Mutating a nanobody against a Eubacteriales phosphoesterase

The target is a phosphoesterase from Eubacteriales, possibly a single domain of it: MKLYYDFHIHSALSPCGDDDMTPNNIVNMSILKGLDAIAVTDHNNAANCEACVELGRRNGIIVVPGMEVQTKEEVHVLCLFKTIEKVKSFEAELYKHFEWIPNSEELLGRQLIFDENDELKGEEKRLLIHSVDLSIYALVELAHSHEGLAIPAHIERKAFSLIANLGFLPPDLKVDALELSKMTAHEKFTAKNPMYRNYRFISNSDAHYLHDISERENWLEVDEKNIESIFKTLGRSSKGGLK

The starting nanobody, numbered sequentially along its chain: EVQLLESGGGLVQAGDSLRLSCAASGRTSKIYVDGWFRQAPGKEREFVAAIRVVNGKTYYADSVKGRFTISRDNAKNTVYLQMNSLKPEDTAIYYCAAQPLPGLEDPTDPEDYDYWGQGTQVTVSS

All structures and binding effects here are predictions, and however plausible, none has been measured.

The first candidate, Y32->R + V53->G, is strongly disfavored by the calculation. The binder's Y32, in CDR1, hydrogen-bonds to the backbone of target P15, C16 and L108 and packs against C16, L108 and I129. V53, in CDR2, rests on target L107. The mutant has no reliable pose, perhaps because this largely nonpolar patch suits neither an added charge nor a missing side chain.

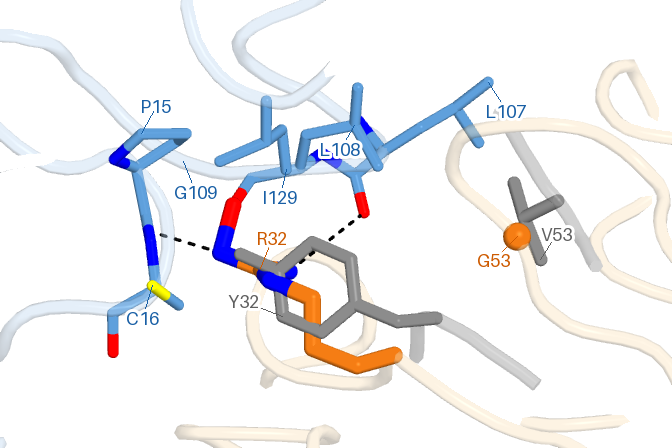
Y32->R + V53->G near target P15, C16, L107 and L108, with old side chains gray, new ones orange and target residues blue. In every panel, a dashed line is a polar contact in that particular model; the text counts only contacts that most of the models share.

V53->I + G103->T has essentially no predicted effect. Isoleucine keeps the contact with target L107. In CDR3, T103 meets target H76 and makes a backbone hydrogen bond to R157, but the added contacts bring no net gain.

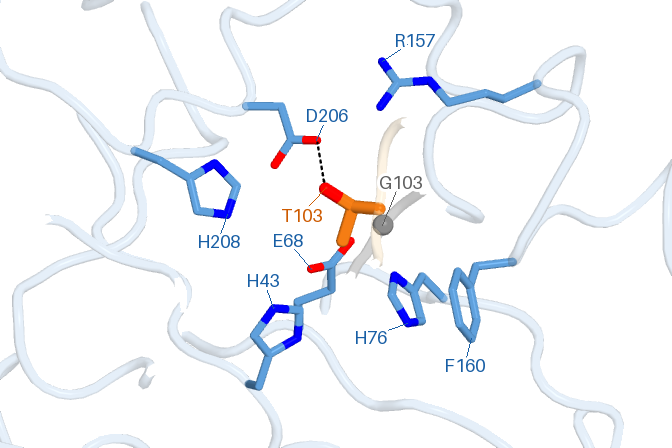
G103->T near target H76, R157 and F160.

D34->N + L104->M is favored and becomes the best design so far. Binder position 34, in CDR1, has no lasting target contact either way, and 104, in CDR3, only grazes target A159 after the change. These contacts do not explain the gain.

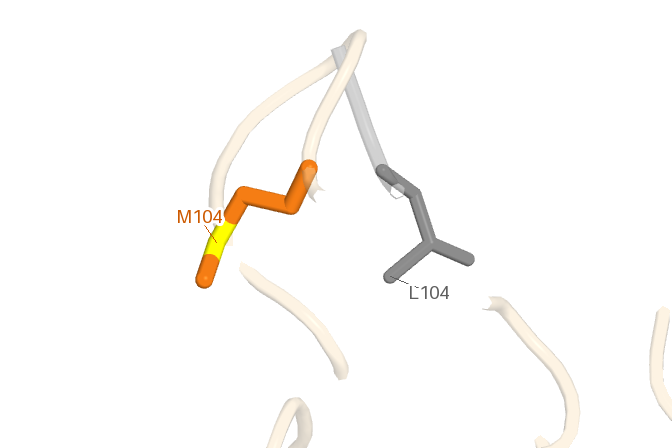
L104->M, with no target residue close enough to draw.

With those mutations carried forward, the predicted effect of Y32->N + L101->W is negative. The short asparagine loses all of the tyrosine's contacts, and W101 in CDR3 lies against target C16 where leucine met H208. The binder's K30 also lets go of target L107 and G109, suggesting a loosened CDR1.

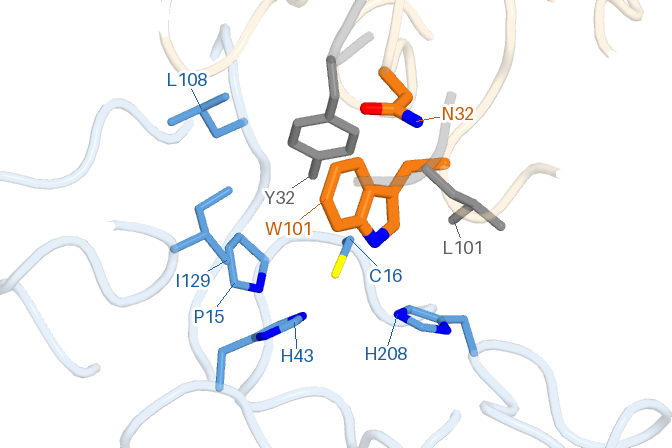
Y32->N + L101->W near target P15, C16, L108 and H208.

The calculation disfavors Y32->F + R52->Q. Phenylalanine preserves the ring packing but lacks the hydroxyl to bond with the target backbone. In CDR2, Q52 still touches target F160 but gives up arginine's salt bridge to E74. Either polar loss could be responsible.

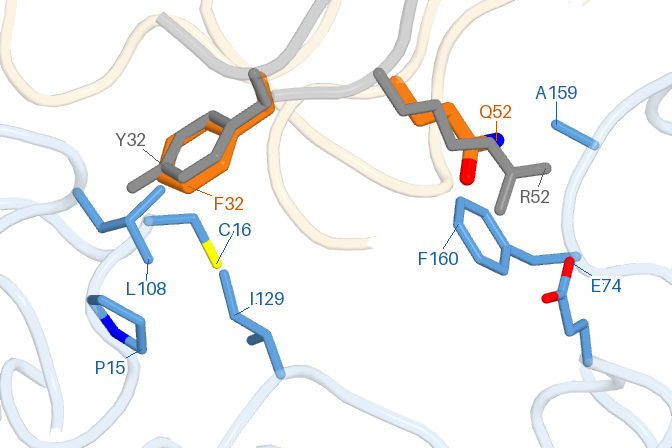
Y32->F + R52->Q near target C16, E74, L108 and F160.

For T28->P + S29->D + R52->K, the predicted effect is strongly negative. No dependable pose emerges. Binder T28 and S29 only brush the target helix around L107, but an aspartate could be repelled by its E105 and E106. Proline may also constrain CDR1, and lysine may not reproduce arginine's fit against target E74 and F160.

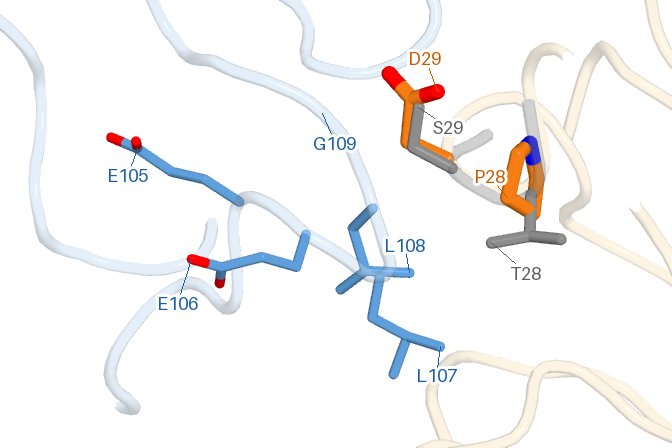
T28->P + S29->D beside target E105, E106 and L107.

K30->I + K57->E is heavily disfavored. The binder's K30 bonds to the backbone of target P15 and G17 and pairs with D19, while K57 in CDR2 pairs with target E74. Removing one positive charge and reversing the other probably clashes with these acidic sites, and the complex cannot be placed with confidence.

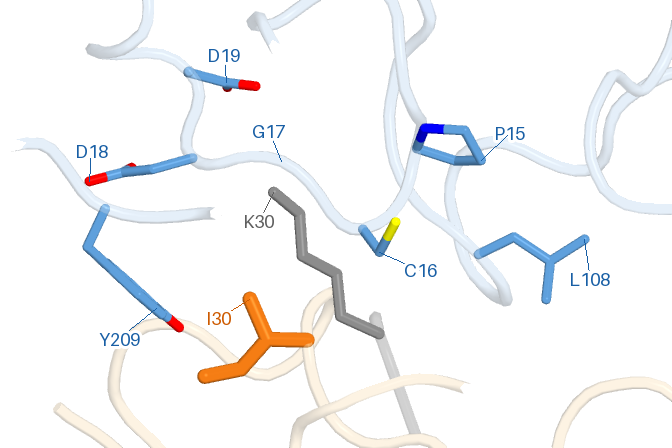
K30->I near target P15, G17 and D19.

Y32->K + R52->W + D106->Q has a large negative predicted effect. It removes the tyrosine ring, R52's salt bridge to target E74, and the bridge from D106 in CDR3 to target K158. Without a trustworthy pose, the causes cannot be separated.

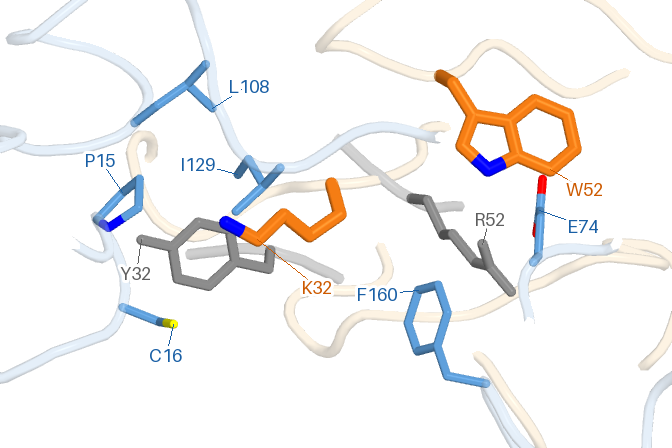
Y32->K + R52->W near target C16, E74, L108 and F160.

V54->M + G103->D + D106->S comes out disfavored. M54 in CDR2 extends valine's packing on target L108 and I129 to L127. D103 forms a salt bridge with target R157 but sits near the like-charged D206, and S106 hardly reaches K158. Binder K30 also slips from target L107 and G109. The losses apparently outweigh the new contacts.

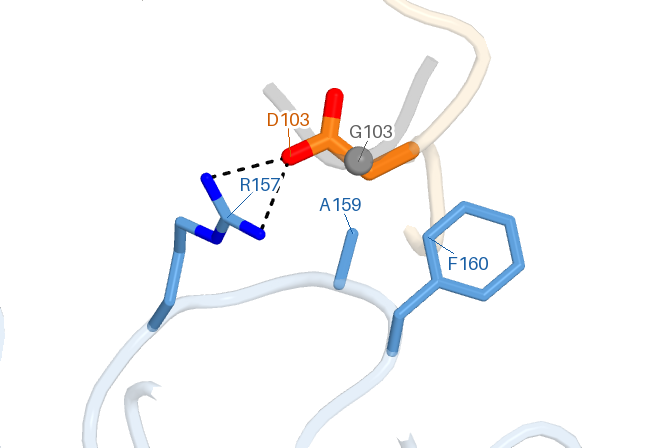
G103->D near target R157, A159 and F160.

The calculation strongly disfavors Y32->V + P107->M. No convincing pose is found. Valine has neither the reach nor the hydroxyl that tyrosine uses around target C16 and L108. Binder P107 makes no steady contact, though it may help shape CDR3.

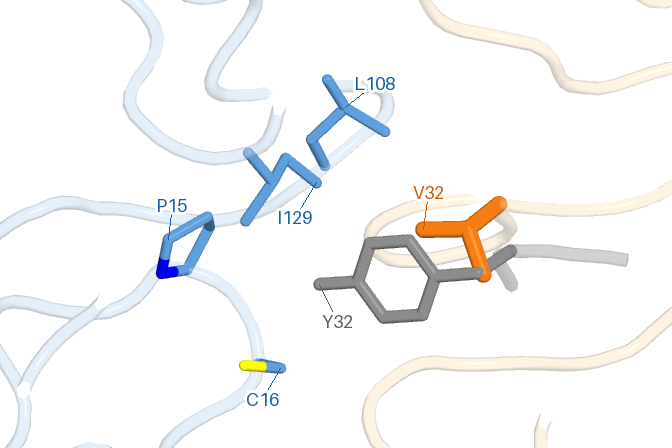
Y32->V near target P15, C16, L108 and I129.

With Y32->F + G103->N + P107->V, the predicted effect is negative. F32 again packs without the hydrogen bonds. N103 loses glycine's backbone bond to target R157, and V107 stays off the target.

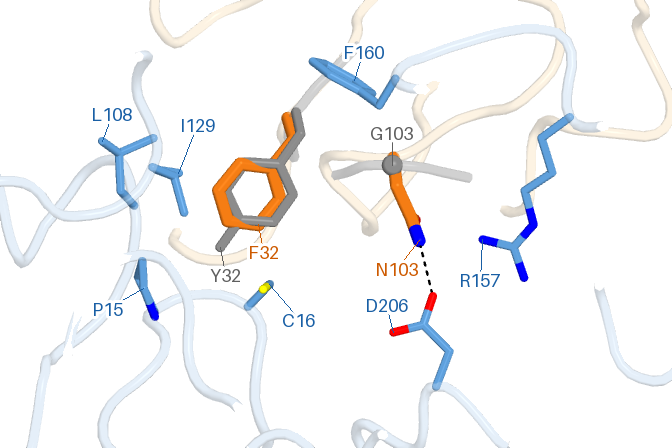
Y32->F + G103->N near target C16, L108, R157 and D206.

G103->S + P107->V is neither favored nor disfavored. S103 also loses the bond to target R157, only skimming it and its neighbors, and V107 again makes no steady contact. This points to the missing Y32 hydroxyl as the previous candidate's likelier problem, although the residue at 103 differs too.

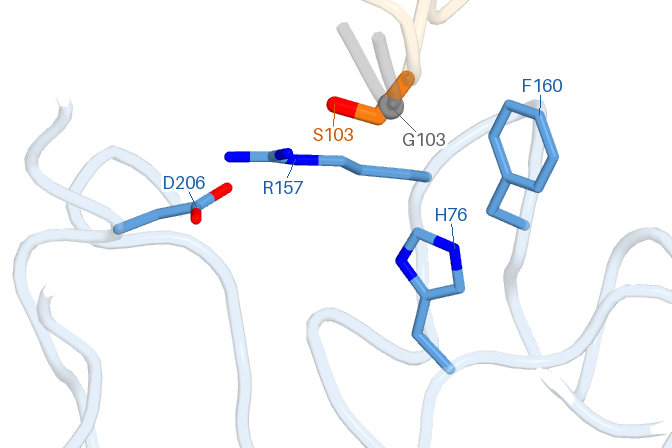
G103->S near target H76, R157, F160 and D206.

N55->D + P100->G + P102->D is strongly favored, making it the best design so far. In CDR3, D102 packs against target H208 and Y209 and hydrogen-bonds to Y209, whereas proline lay on C16. G100 makes no steady contact, and D55 in CDR2 loses asparagine's hydrogen bond to target E74. The interface rearranges: binder Y32 gives up its bonds to P15 and L108 and moves from packing on C16 to F160, while V54 gains L127 and L101 gains P15. Replacing the prolines may let CDR3 settle differently, but no mutation is tested alone.

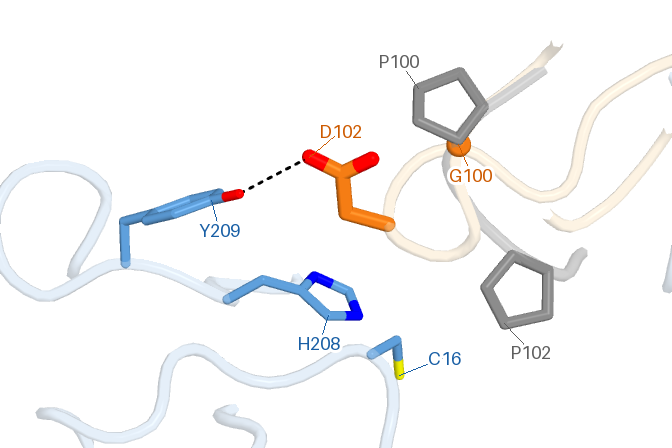
P100->G + P102->D near target C16, H208 and Y209, with the old binder laid onto the new pose.

On this new background, D102->Y + G103->S is disfavored. Y102 leaves target H208 and Y209 for a site lined by C16, H43, H76, I129 and F160, and S103 bonds to R157 and D206. Meanwhile, binder E105 loses its packing on target R157, and binder D112 its salt bridge to K158. The bulky ring seems to gain contacts at the expense of the rest of CDR3.

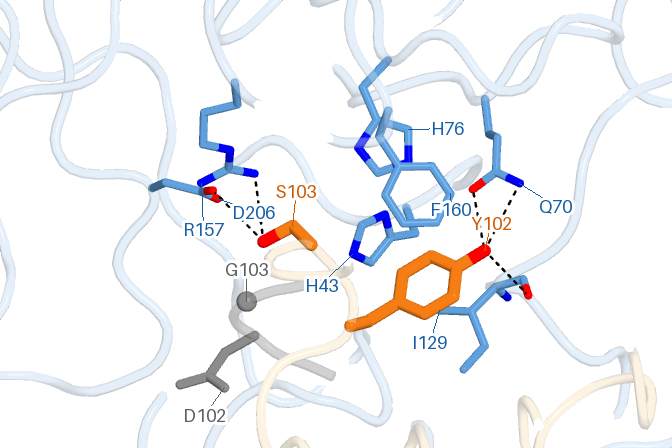
D102->Y + G103->S near target H43, H76, R157 and F160, with the old binder laid onto the new pose.

A negative predicted effect follows S29->F + D102->H. F29 remains at the fringe of the target helix, while H102 holds no steady contact and binder E105 again leaves target R157. Losing the aspartate's hold on target H208 and Y209 is the likelier cause.

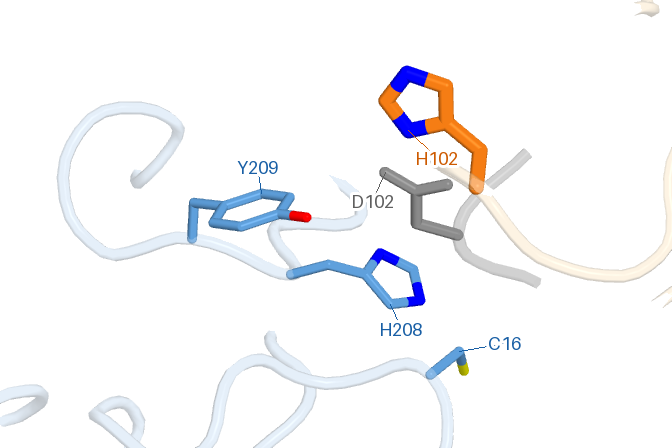
D102->H near target C16, H208 and Y209.

The predicted effect of V33->A + D106->L is positive, and this becomes the best design so far. Binder position 33, in CDR1, stays off the target. D106 was by now only packing against target K158, which leucine can also do, plausibly along the lysine's nonpolar stem. Binder E105 gains packing on K158 and a hydrogen bond to the A159 backbone.

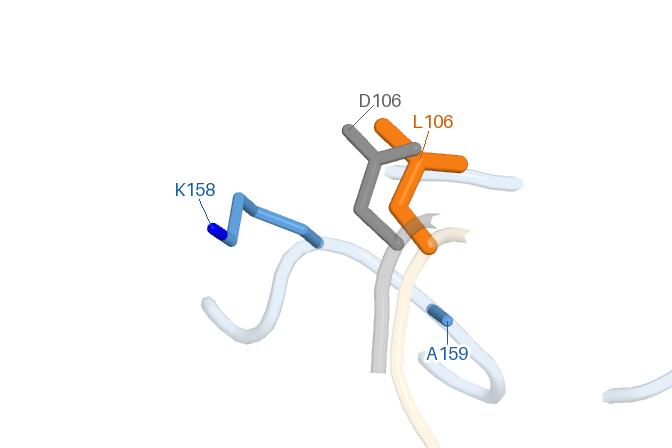
D106->L near target K158 and A159.

A33->V + D102->P is strongly disfavored by the calculation. It restores starting residues, yet yields no credible pose. Proline cannot supply the hydrogen bond to target Y209 and may no longer suit the altered CDR3. An indirect effect of V33 is also possible.

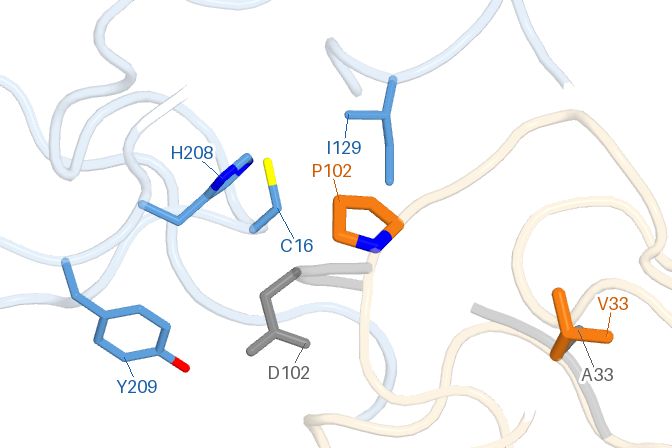
A33->V + D102->P near target C16, H208 and Y209, with the variant laid onto the earlier design's pose.

The overall best design carries V33->A + D34->N + N55->D + P100->G + P102->D + L104->M + D106->L. It is strongly favored over the start, and its interface is predicted with confidence.

Its sequence is: EVQLLESGGGLVQAGDSLRLSCAASGRTSKIYANGWFRQAPGKEREFVAAIRVVDGKTYYADSVKGRFTISRDNAKNTVYLQMNSLKPEDTAIYYCAAQGLDGMELPTDPEDYDYWGQGTQVTVSS

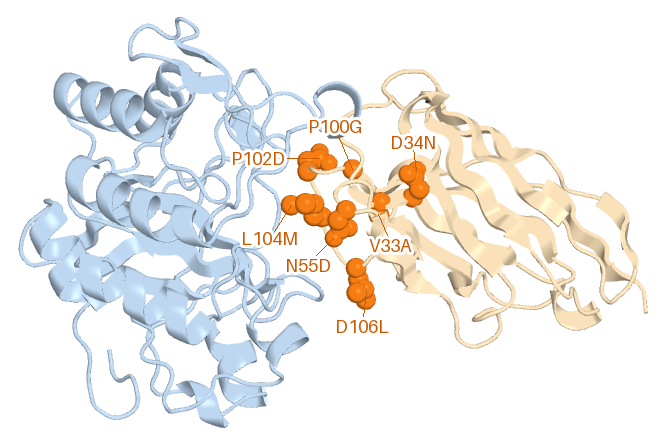
The final complex, with the target pale blue, the binder pale orange and side chains that differ from the start as orange spheres.

The predictions favor a binder with a nonpolar center and well-matched charges around it. Hydrophobic side chains at binder positions 53, 54 and 101 cover target L107, L108, L127, I129, P15 and C16. Lysine at 30 bonds to the backbone of target P15 and G17, and arginine at 52 pairs with target E74. Tyrosine is preferred at 32, where it finally rests on target F160. Every candidate replacing one of these three is disfavored, though always alongside other mutations.

In CDR3, the calculation prefers aspartate at 102, against target H208 and Y209. Acidic binder residues E105, D109 and D112 meet the basic target pair R157 and K158, with leucine at 106 packing alongside. Once this arrangement forms, the predictions argue against aromatic residues or proline at 102. They also caution against swapping binder K30 and K57 for nonpolar or acidic residues, and against adding contacts that displace existing ones.